Target, the YjbR protein from Bacillota: MMQTREEVIAYCLKYKDVYEDHPFKRSEMTVIRHRKGRKVFAWIFYREDHLWINVKCSPDARDFFRRAYSAVVPAYHLNKEHWNSIIIFDGTIPAEEIKNMIEESYELTKG

Starting nanobody, numbered sequentially along the chain: EVQLVESGGGVVQPGGSLRLSCVASRIPFGNNVMAWYRQTPGNQRDWLATIFPDGDTLYADSVKGRFTVSRDNAKNTVYLQMNSLRPEDTALYYCRDIEDNYWGQGTLVTVSS

The predicted pose of the binder on its target:
Amino acid sequence: MMQTREEVIAYCLKYKDVYEDHPFKRSEMTVIRHRKGRKVFAWIFYREDHLWINVKCSPDARDFFRRAYSAVVPAYHLNKEHWNSIIIFDGTIPAEEIKNMIEESYELTKG
Amino acid sequence: EVQLVESGGGVVQPGGSLRLSCVASRIPFGNNVMAWYRQTPGNQRDWLATIFPDGDTLYADSVKGRFTVSRDNAKNTVYLQMNSLRPEDTALYYCRDIEDNYWGQGTLVTVSS
Repeated sequence: MMQTREEVIAYCLKYKDVYEDHPFKRSEMTVIRHRKGRKVFAWIFYREDHLWINVKCSPDARDFFRRAYSAVVPAYHLNKEHWNSIIIFDGTIPAEEIKNMIEESYELTKG
Repeated sequence: EVQLVESGGGVVQPGGSLRLSCVASRIPFGNNVMAWYRQTPGNQRDWLATIFPDGDTLYADSVKGRFTVSRDNAKNTVYLQMNSLRPEDTALYYCRDIEDNYWGQGTLVTVSS
């Protein structure tokens, strides 16, 4: 299931050579980084009483997911050309689609 | 390769002001999340302020109201305006690209009477 902050973090941490970071200390913002290169591939935070995940995306996937799901919007805070936000509420987007978007972000930020 | 270069540090009296700059020299940091940290000897780097691509900002409680982070994307520059400086603000100040995890080399700020 991909419904809670803990579930999302646990899923992200299953990828090879990654780690959890809290760059702002006083913020509830969790980032998941590649250990090599230390780039962020997932931003995990609460906003407006919902869990949000920011993921990097290709232009085609960006546009496709924004059209396909009302819960996928241009990224909060980040560059909206390259990042989407996934809003988690009551299972409106399938867990497998959330996992697919996280996997793409992981692959796009390797390096 | 991205290179971040901080400048604007110096010696200032308590109550004074300084403006720090952080310039990206090879690849524009344009839409990346940028932050300022500081470090005193024997301690970890402390987060101070963050500026997001959409212009939103976050501040550590210790500097809120005294420090202001801003950016000029045309110049690939992030600024830290520091007002009402105190001796405890004495530190090396670092700029960081949060998304790609690049750090600058630091600029020294000394606040002394």

All structures and changes in binding reported here were computed, not measured.

## Variant 1: position 54

Phenylalanine went in place of the binder's Asp54, a CDR2 residue that hydrogen-bonded to and rested against the target's His77. Predicted affinity sank below that of the starting design, which remained the template. The ring lay against target Asn79 instead, and binder Pro53 lost target Leu78. Giving up a polar partner for the histidine may have been the cost.

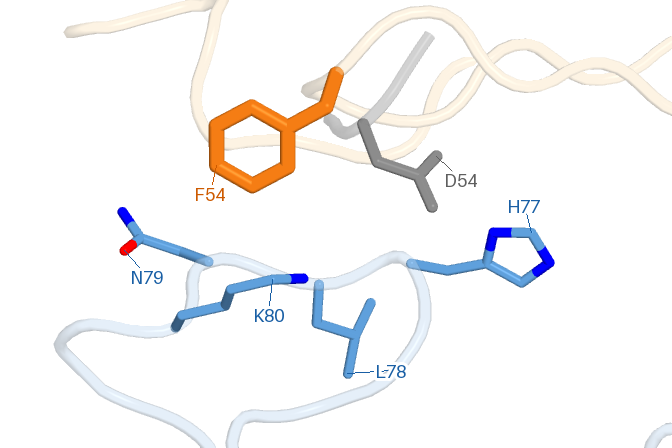
Phenylalanine (orange) in place of Asp54 (gray), with the target's His77, Leu78 and Asn79 in blue. Throughout, dashed lines are the polar contacts of just the one model drawn; the text goes by what most predictions agree on, which may be fewer bonds.

## Variant 2: position 52

Tyrosine was tried in place of Phe52, which sat in CDR2 against the target's Phe24 and His77. Variant and template were predicted to bind about equally, so the template stayed. Tyrosine kept only the His77 contact, suggesting that touching Phe24 from here was dispensable.

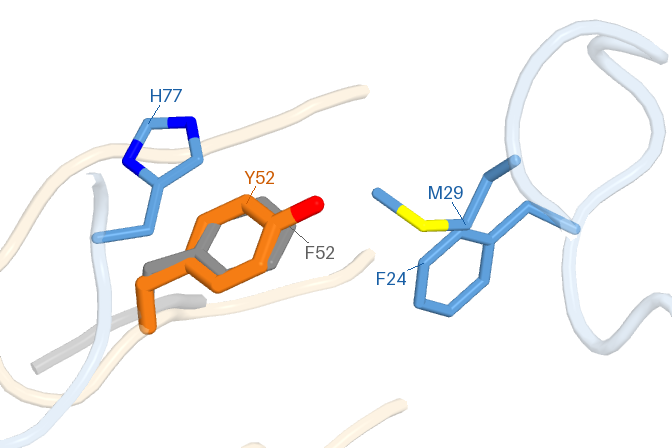
Tyrosine in place of Phe52, near target Phe24, Met29 and His77.

## Variant 3: position 99

Valine went in place of CDR3's Glu99, which touched the target's Trp43 and made a backbone-to-backbone hydrogen bond with its Val40. This made the modelled binder stickier, and the variant became the template. Valine kept both contacts and added target Trp83, while binder Phe52 reached Trp43. A compact nonpolar group probably suited the tryptophans better than a carboxylate did.

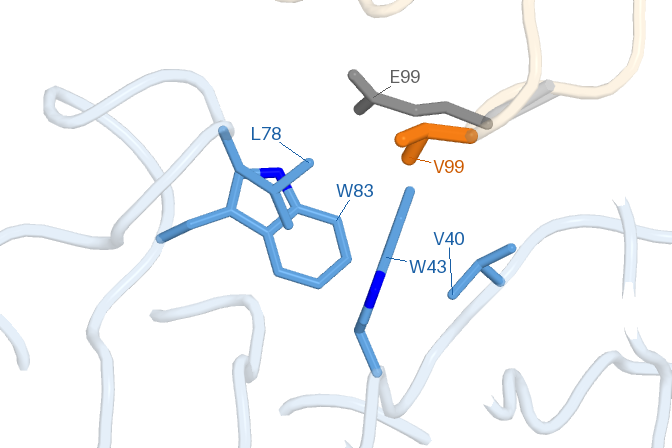
Valine in place of Glu99, among target Val40, Trp43 and Trp83.

## Variant 4: positions 52, 58 and 98

The binder took valine in place of Phe52, valine in place of Leu58 and threonine in place of Ile98. All three originals touched the target's Phe24, and Phe52 and Ile98 also met its Trp43. Relative to the template, predicted binding deteriorated sharply, and the changes were dropped. No reliable pose emerged. Shrinking these side chains together may have stripped too much nonpolar surface.

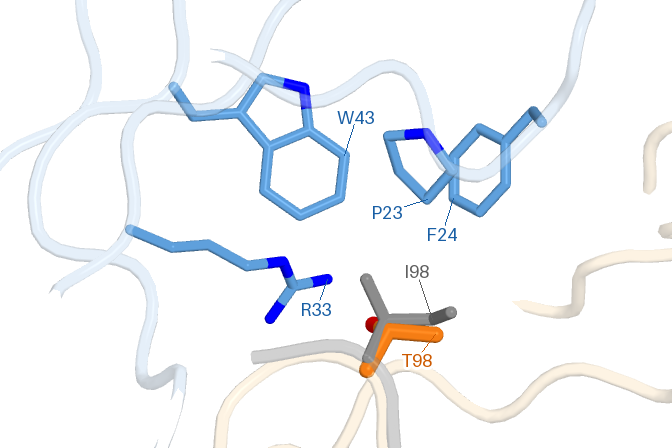
Threonine in place of Ile98, overlaid on the template's pose beside target Pro23, Phe24, Arg33 and Trp43.

## Variant 5: positions 54, 98 and 101

This variant carried leucine in place of Asp54, leucine in place of Ile98 and serine in place of Asn101. On the target, Asp54 had bonded to His77, Ile98 had nestled against Pro23, Phe24 and Trp43, and Asn101 had touched Arg38. Affinity probably fell far below that of the template, which was kept. The complex could not be modelled with confidence, and no single change could be blamed.

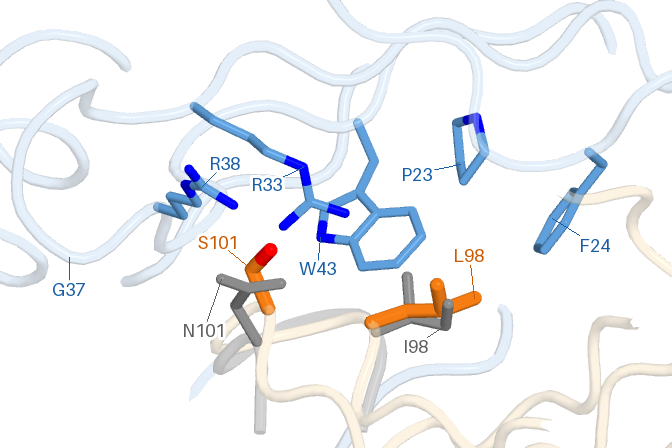
Leucine in place of Ile98 and serine in place of Asn101, near target Phe24, Arg38 and Trp43.

## Variant 6: position 100

Proline went in place of CDR3's Asp100, which only grazed the target's Gly37 and Lys39. Set against the template, the variant was predicted to bind much more weakly and was discarded. Proline also made little contact, but binder Phe52 lost target Trp43, and binder Asp54 lost its bond to target His77. Proline may have distorted the loop, besides removing a negative charge from a basic neighbourhood.

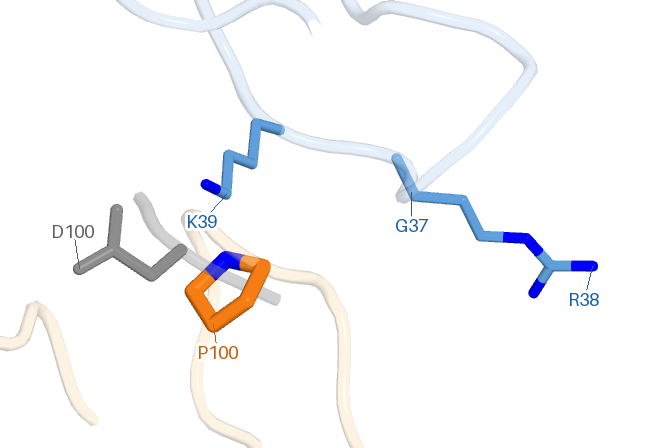
Proline in place of Asp100, beside target Gly37, Arg38 and Lys39.

## Variant 7: position 100

Leucine was next in place of the binder's Asp100, at the fringe of the target's Gly37 and Lys39. It left the modelled binder less sticky than the template and was not kept. Leucine merely brushed the same residues, while the bond to target His77 passed from binder Asp54 to Asp56. Contacts explained little, though the lost charge may again have mattered.

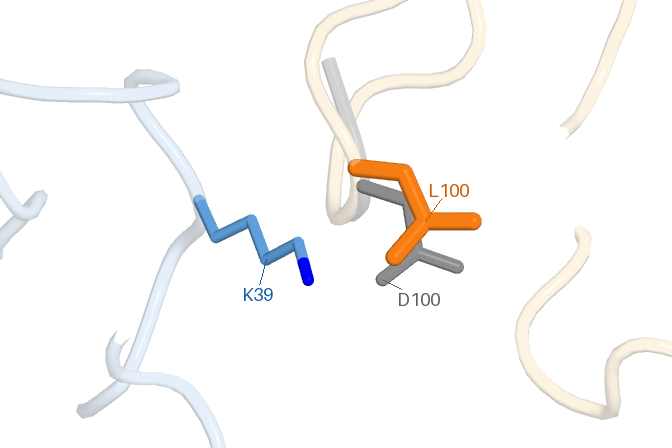
Leucine in place of Asp100, near target Lys39.

## Variant 8: positions 52, 56 and 99

The binder received lysine in place of Phe52, leucine in place of Asp56 and threonine in place of Val99. Phe52 had touched the target's Phe24, Trp43 and His77, Asp56 had bonded to its Tyr76, and Val99 had met its Trp43 and Trp83. Computed binding worsened greatly, so the template stood. No dependable pose was found. Putting charged and polar groups against aromatic rings was a plausible cause, but the changes could not be separated.

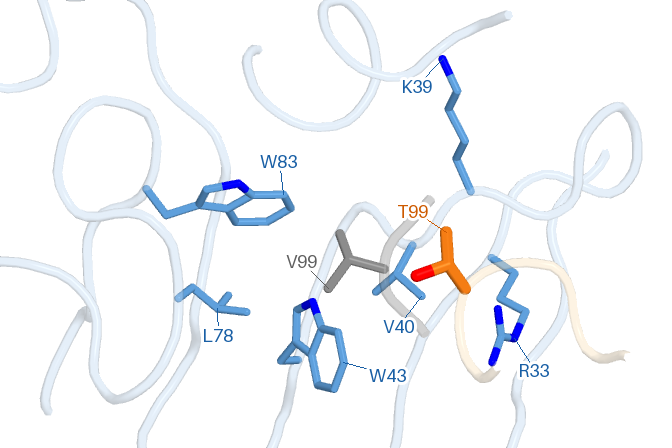
Threonine in place of Val99, with target Val40, Trp43 and Trp83.

## Variant 9: positions 50, 53 and 98

Arginine went in place of the binder's Thr50, glutamate in place of Pro53 and valine in place of Ile98. Thr50 and Ile98 had both touched the target's Phe24, and Pro53 its His77. Predicted affinity dropped far below the template's, and none was carried forward. The binder's placement was uncertain. Crowding by arginine or thinner packing by valine could have contributed.

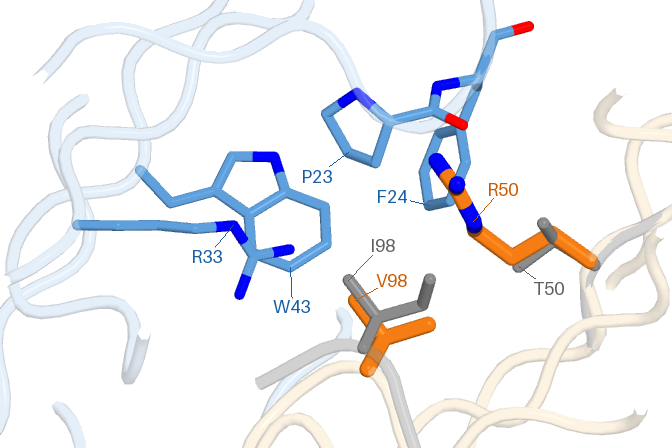
Valine in place of Ile98 and arginine in place of Thr50, overlaid on the template's pose near target Phe24 and Trp43.

## Variant 10: position 50

Valine was tried in place of Thr50, a CDR2 residue against the target's Phe24. Variant and template were expected to bind alike, and threonine stayed. The similarly shaped valine still met Phe24, so the hydroxyl seemed unnecessary. Binder Leu58 lost Phe24 and binder Phe52 lost target Trp43, without evident net cost.

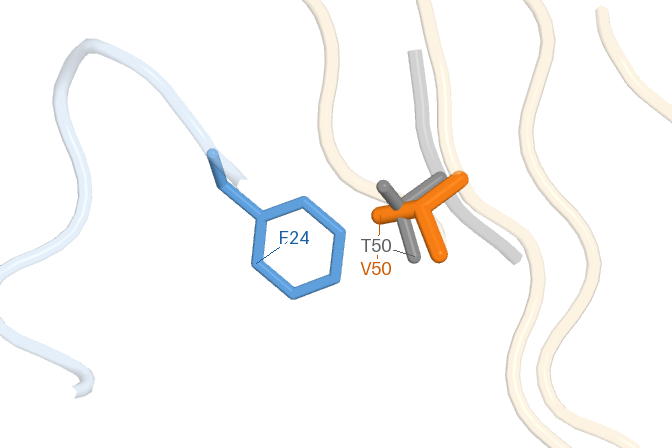
Valine in place of Thr50, beside target Phe24.

## Variant 11: position 98

Leucine alone went in place of CDR3's Ile98, which fitted against the target's Pro23, Phe24 and Trp43 and bonded through its backbone to target Arg33. The change made the modelled binder far less sticky, and the template was retained. Leucine held Phe24 and Arg33 but lost Pro23 and Trp43, and binder Tyr37 lost its hydrogen bond to Pro23's backbone. Since the two side chains are isomers, the position of the branch probably decided the fit. This change might also have been enough to undo variant 5.

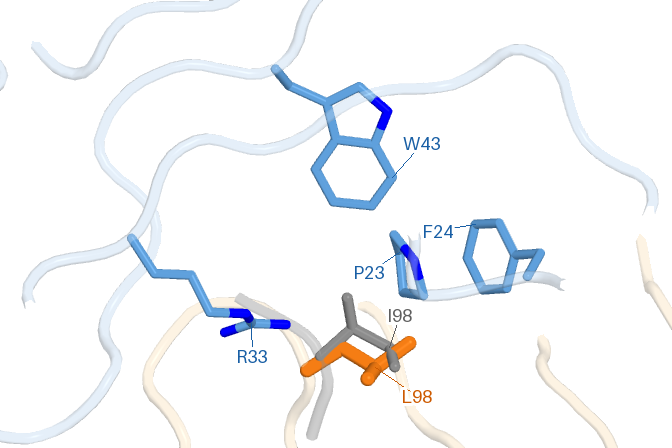
Leucine in place of Ile98, among target Pro23, Phe24, Arg33 and Trp43.

## Variant 12: position 56

Glutamate went in place of CDR2's Asp56, which hydrogen-bonded to the target's Tyr76 and touched its His77. Predicted binding was essentially unchanged, as was the template. Glutamate kept those contacts and added a bond to His77, perhaps offset by the cost of ordering a longer side chain.

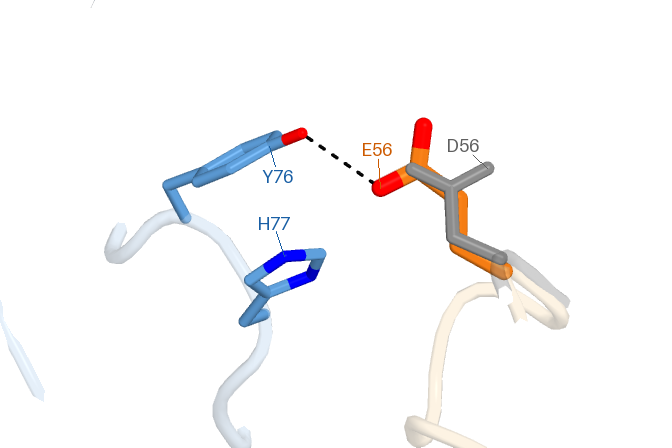
Glutamate in place of Asp56, near target Tyr76 and His77.

## Variant 13: position 53

Valine went in place of CDR2's Pro53, which rested on the target's His77. Affinity probably rose, and this variant became the template. Valine touched target His77, Leu78 and Asn79 and formed a backbone-to-backbone hydrogen bond with His77. Proline lacks an amide hydrogen, so replacing it likely freed the main chain to pair with this target loop.

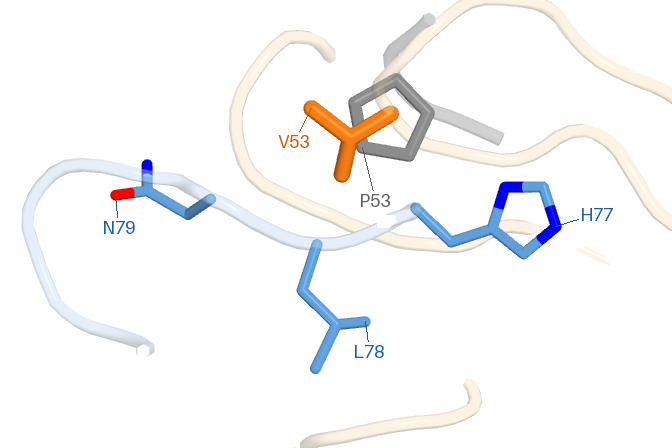
Valine in place of Pro53, against target His77, Leu78 and Asn79.

## Variant 14: position 52

Asparagine was tried in place of the binder's Phe52, which now touched the target's Phe24, Met29, Trp43 and His77. The variant was predicted to bind about as well as the template, which stayed. Asparagine touched only His77 but hydrogen-bonded to it, while binder Asp54 left His77 for a salt bridge with target Lys80. These polar contacts may have compensated for the lost packing.

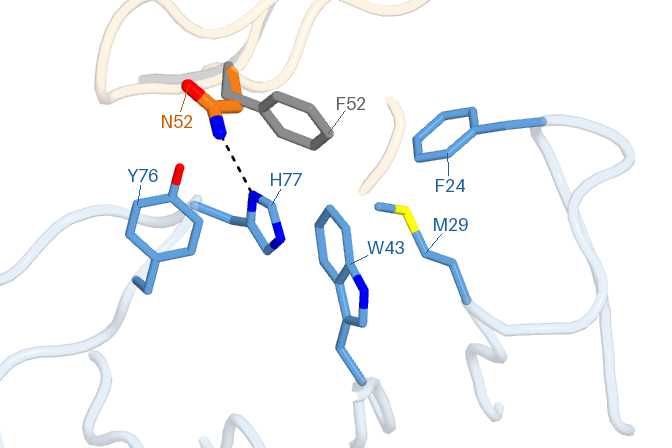
Asparagine in place of Phe52, with target Phe24, Met29, Trp43 and His77.

## Variant 15: positions 29, 31 and 101

CDR1 took leucine in place of Phe29 and aspartate in place of Asn31, and CDR3 took aspartate in place of Asn101. Phe29 had no stable target contact, Asn31 bonded to target Asn79, and Asn101 touched target Arg38. Together they made the modelled binder stickier, and all three entered the template.

Leu29 stayed clear of the target, and Asp31 kept the Asn79 bond. Asp101 formed a salt bridge with Arg38 and touched target Arg33, while binder Arg96 regained a salt bridge with target Asp21. Better charge matching was a plausible explanation, though no change was tested alone.

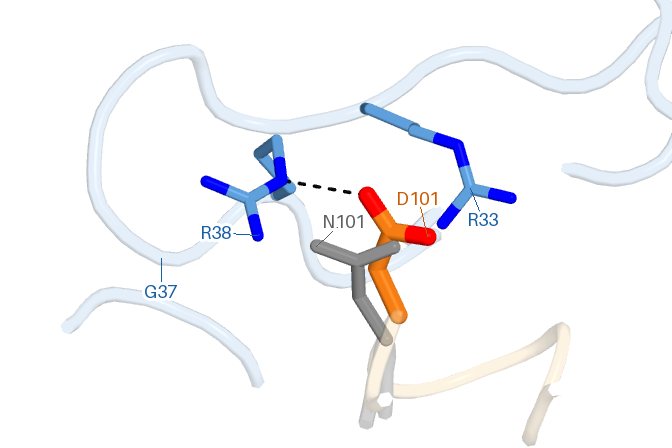
Aspartate in place of Asn101, near target Arg33, Gly37 and Arg38.

## Variant 16: position 59

Proline went in place of CDR2's Tyr59, which had no lasting contact with the target. Computed binding held level, and the template was kept. Proline made no steady contact either, which probably explained the tolerance, although binder Leu58 slipped off target Phe24.

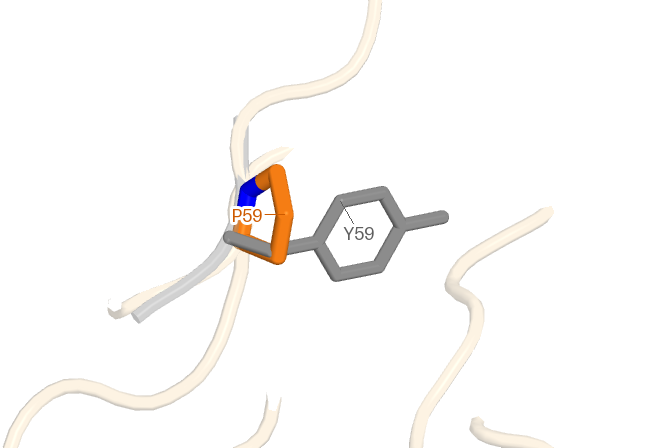
Proline in place of Tyr59, with no target residue close enough to draw.

## Variant 17: position 52

Glutamine went in place of the binder's Phe52, again starting from contacts with target Phe24, Met29, Trp43 and His77. Predicted affinity fell below the template's, so phenylalanine stayed. Glutamine touched only His77. Unlike asparagine, it made no hydrogen bond there, which may have left the lost ring uncompensated.

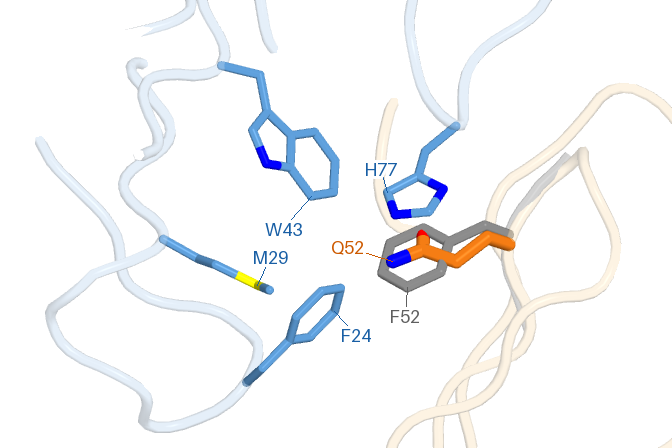
Glutamine in place of Phe52, near target Phe24, Met29, Trp43 and His77.

## Variant 18: positions 50, 58 and 100

The binder took aspartate in place of Thr50, isoleucine in place of Leu58 and tyrosine in place of Asp100. Thr50 and Leu58 had touched the target's Phe24, while Asp100 skimmed its Gly37 and Lys39. The variant was predicted to bind far more weakly than the template and was set aside.

Tyr100 bonded to Lys39, but binder Ile58 and Trp47 lost Phe24, and binder Tyr37 lost its bond to target Pro23. Placing Asp50's charge against Phe24 and removing Asp100's charge could both have hurt.

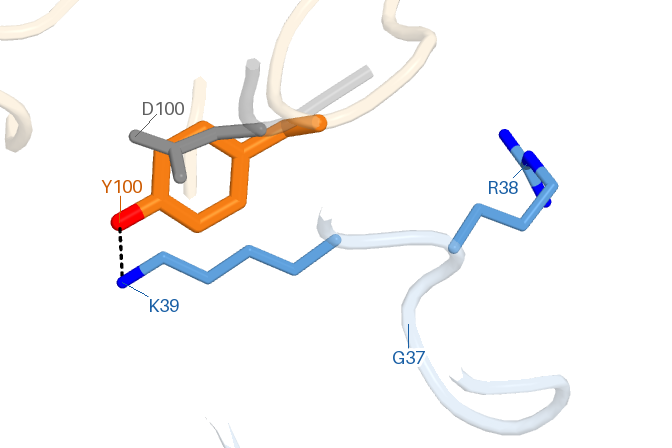
Tyrosine in place of Asp100, beside target Gly37, Arg38 and Lys39.

## The final design

Variant 15 was the best overall, with a confidently modelled interface and far better predicted binding than the start. It carried Leu29, Asp31, Val53, Val99 and Asp101.

Final sequence: EVQLVESGGGVVQPGGSLRLSCVASRIPLGDNVMAWYRQTPGNQRDWLATIFVDGDTLYADSVKGRFTVSRDNAKNTVYLQMNSLRPEDTALYYCRDIVDDYWGQGTLVTVSS

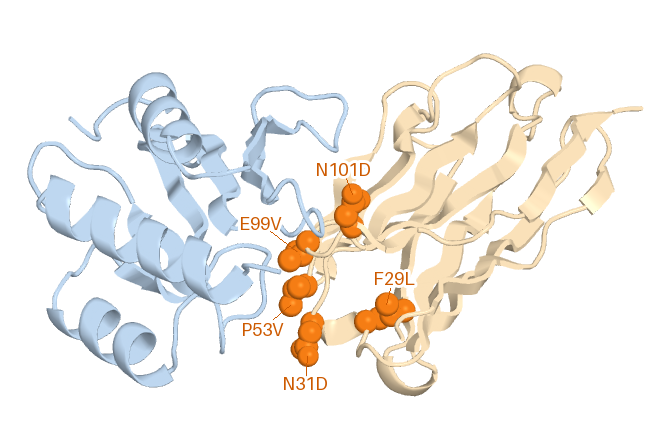
The final complex, with the target pale blue, the binder pale orange and the side chains that differ from the start as orange spheres.

The predictions favored a closely fitted nonpolar centre. Binder Ile98 lay against target Pro23, Phe24 and Trp43, with valine at 99 beside target Trp83. Binder Trp47, Phe52, Leu58 and a small uncharged residue at 50 surrounded Phe24. Position 52 also accepted tyrosine or asparagine, but glutamine fared worse.

Around this centre they favored polar partners. Valine at binder position 53 allowed backbone pairing with target His77, supported by Asp54 and either acidic residue at 56. Binder Tyr37 bonded to the backbone of target Pro23. Salt bridges joined binder Asp61, Arg96 and Asp101 to target Arg26, Asp21 and Arg38, respectively, though none was tested in isolation.

The predictions argued against reshaping Ile98, even to leucine, putting phenylalanine at 54, or changing several residues around target Phe24 at once. They also favored keeping binder Asp100 near the target's basic loop, despite how little it touched.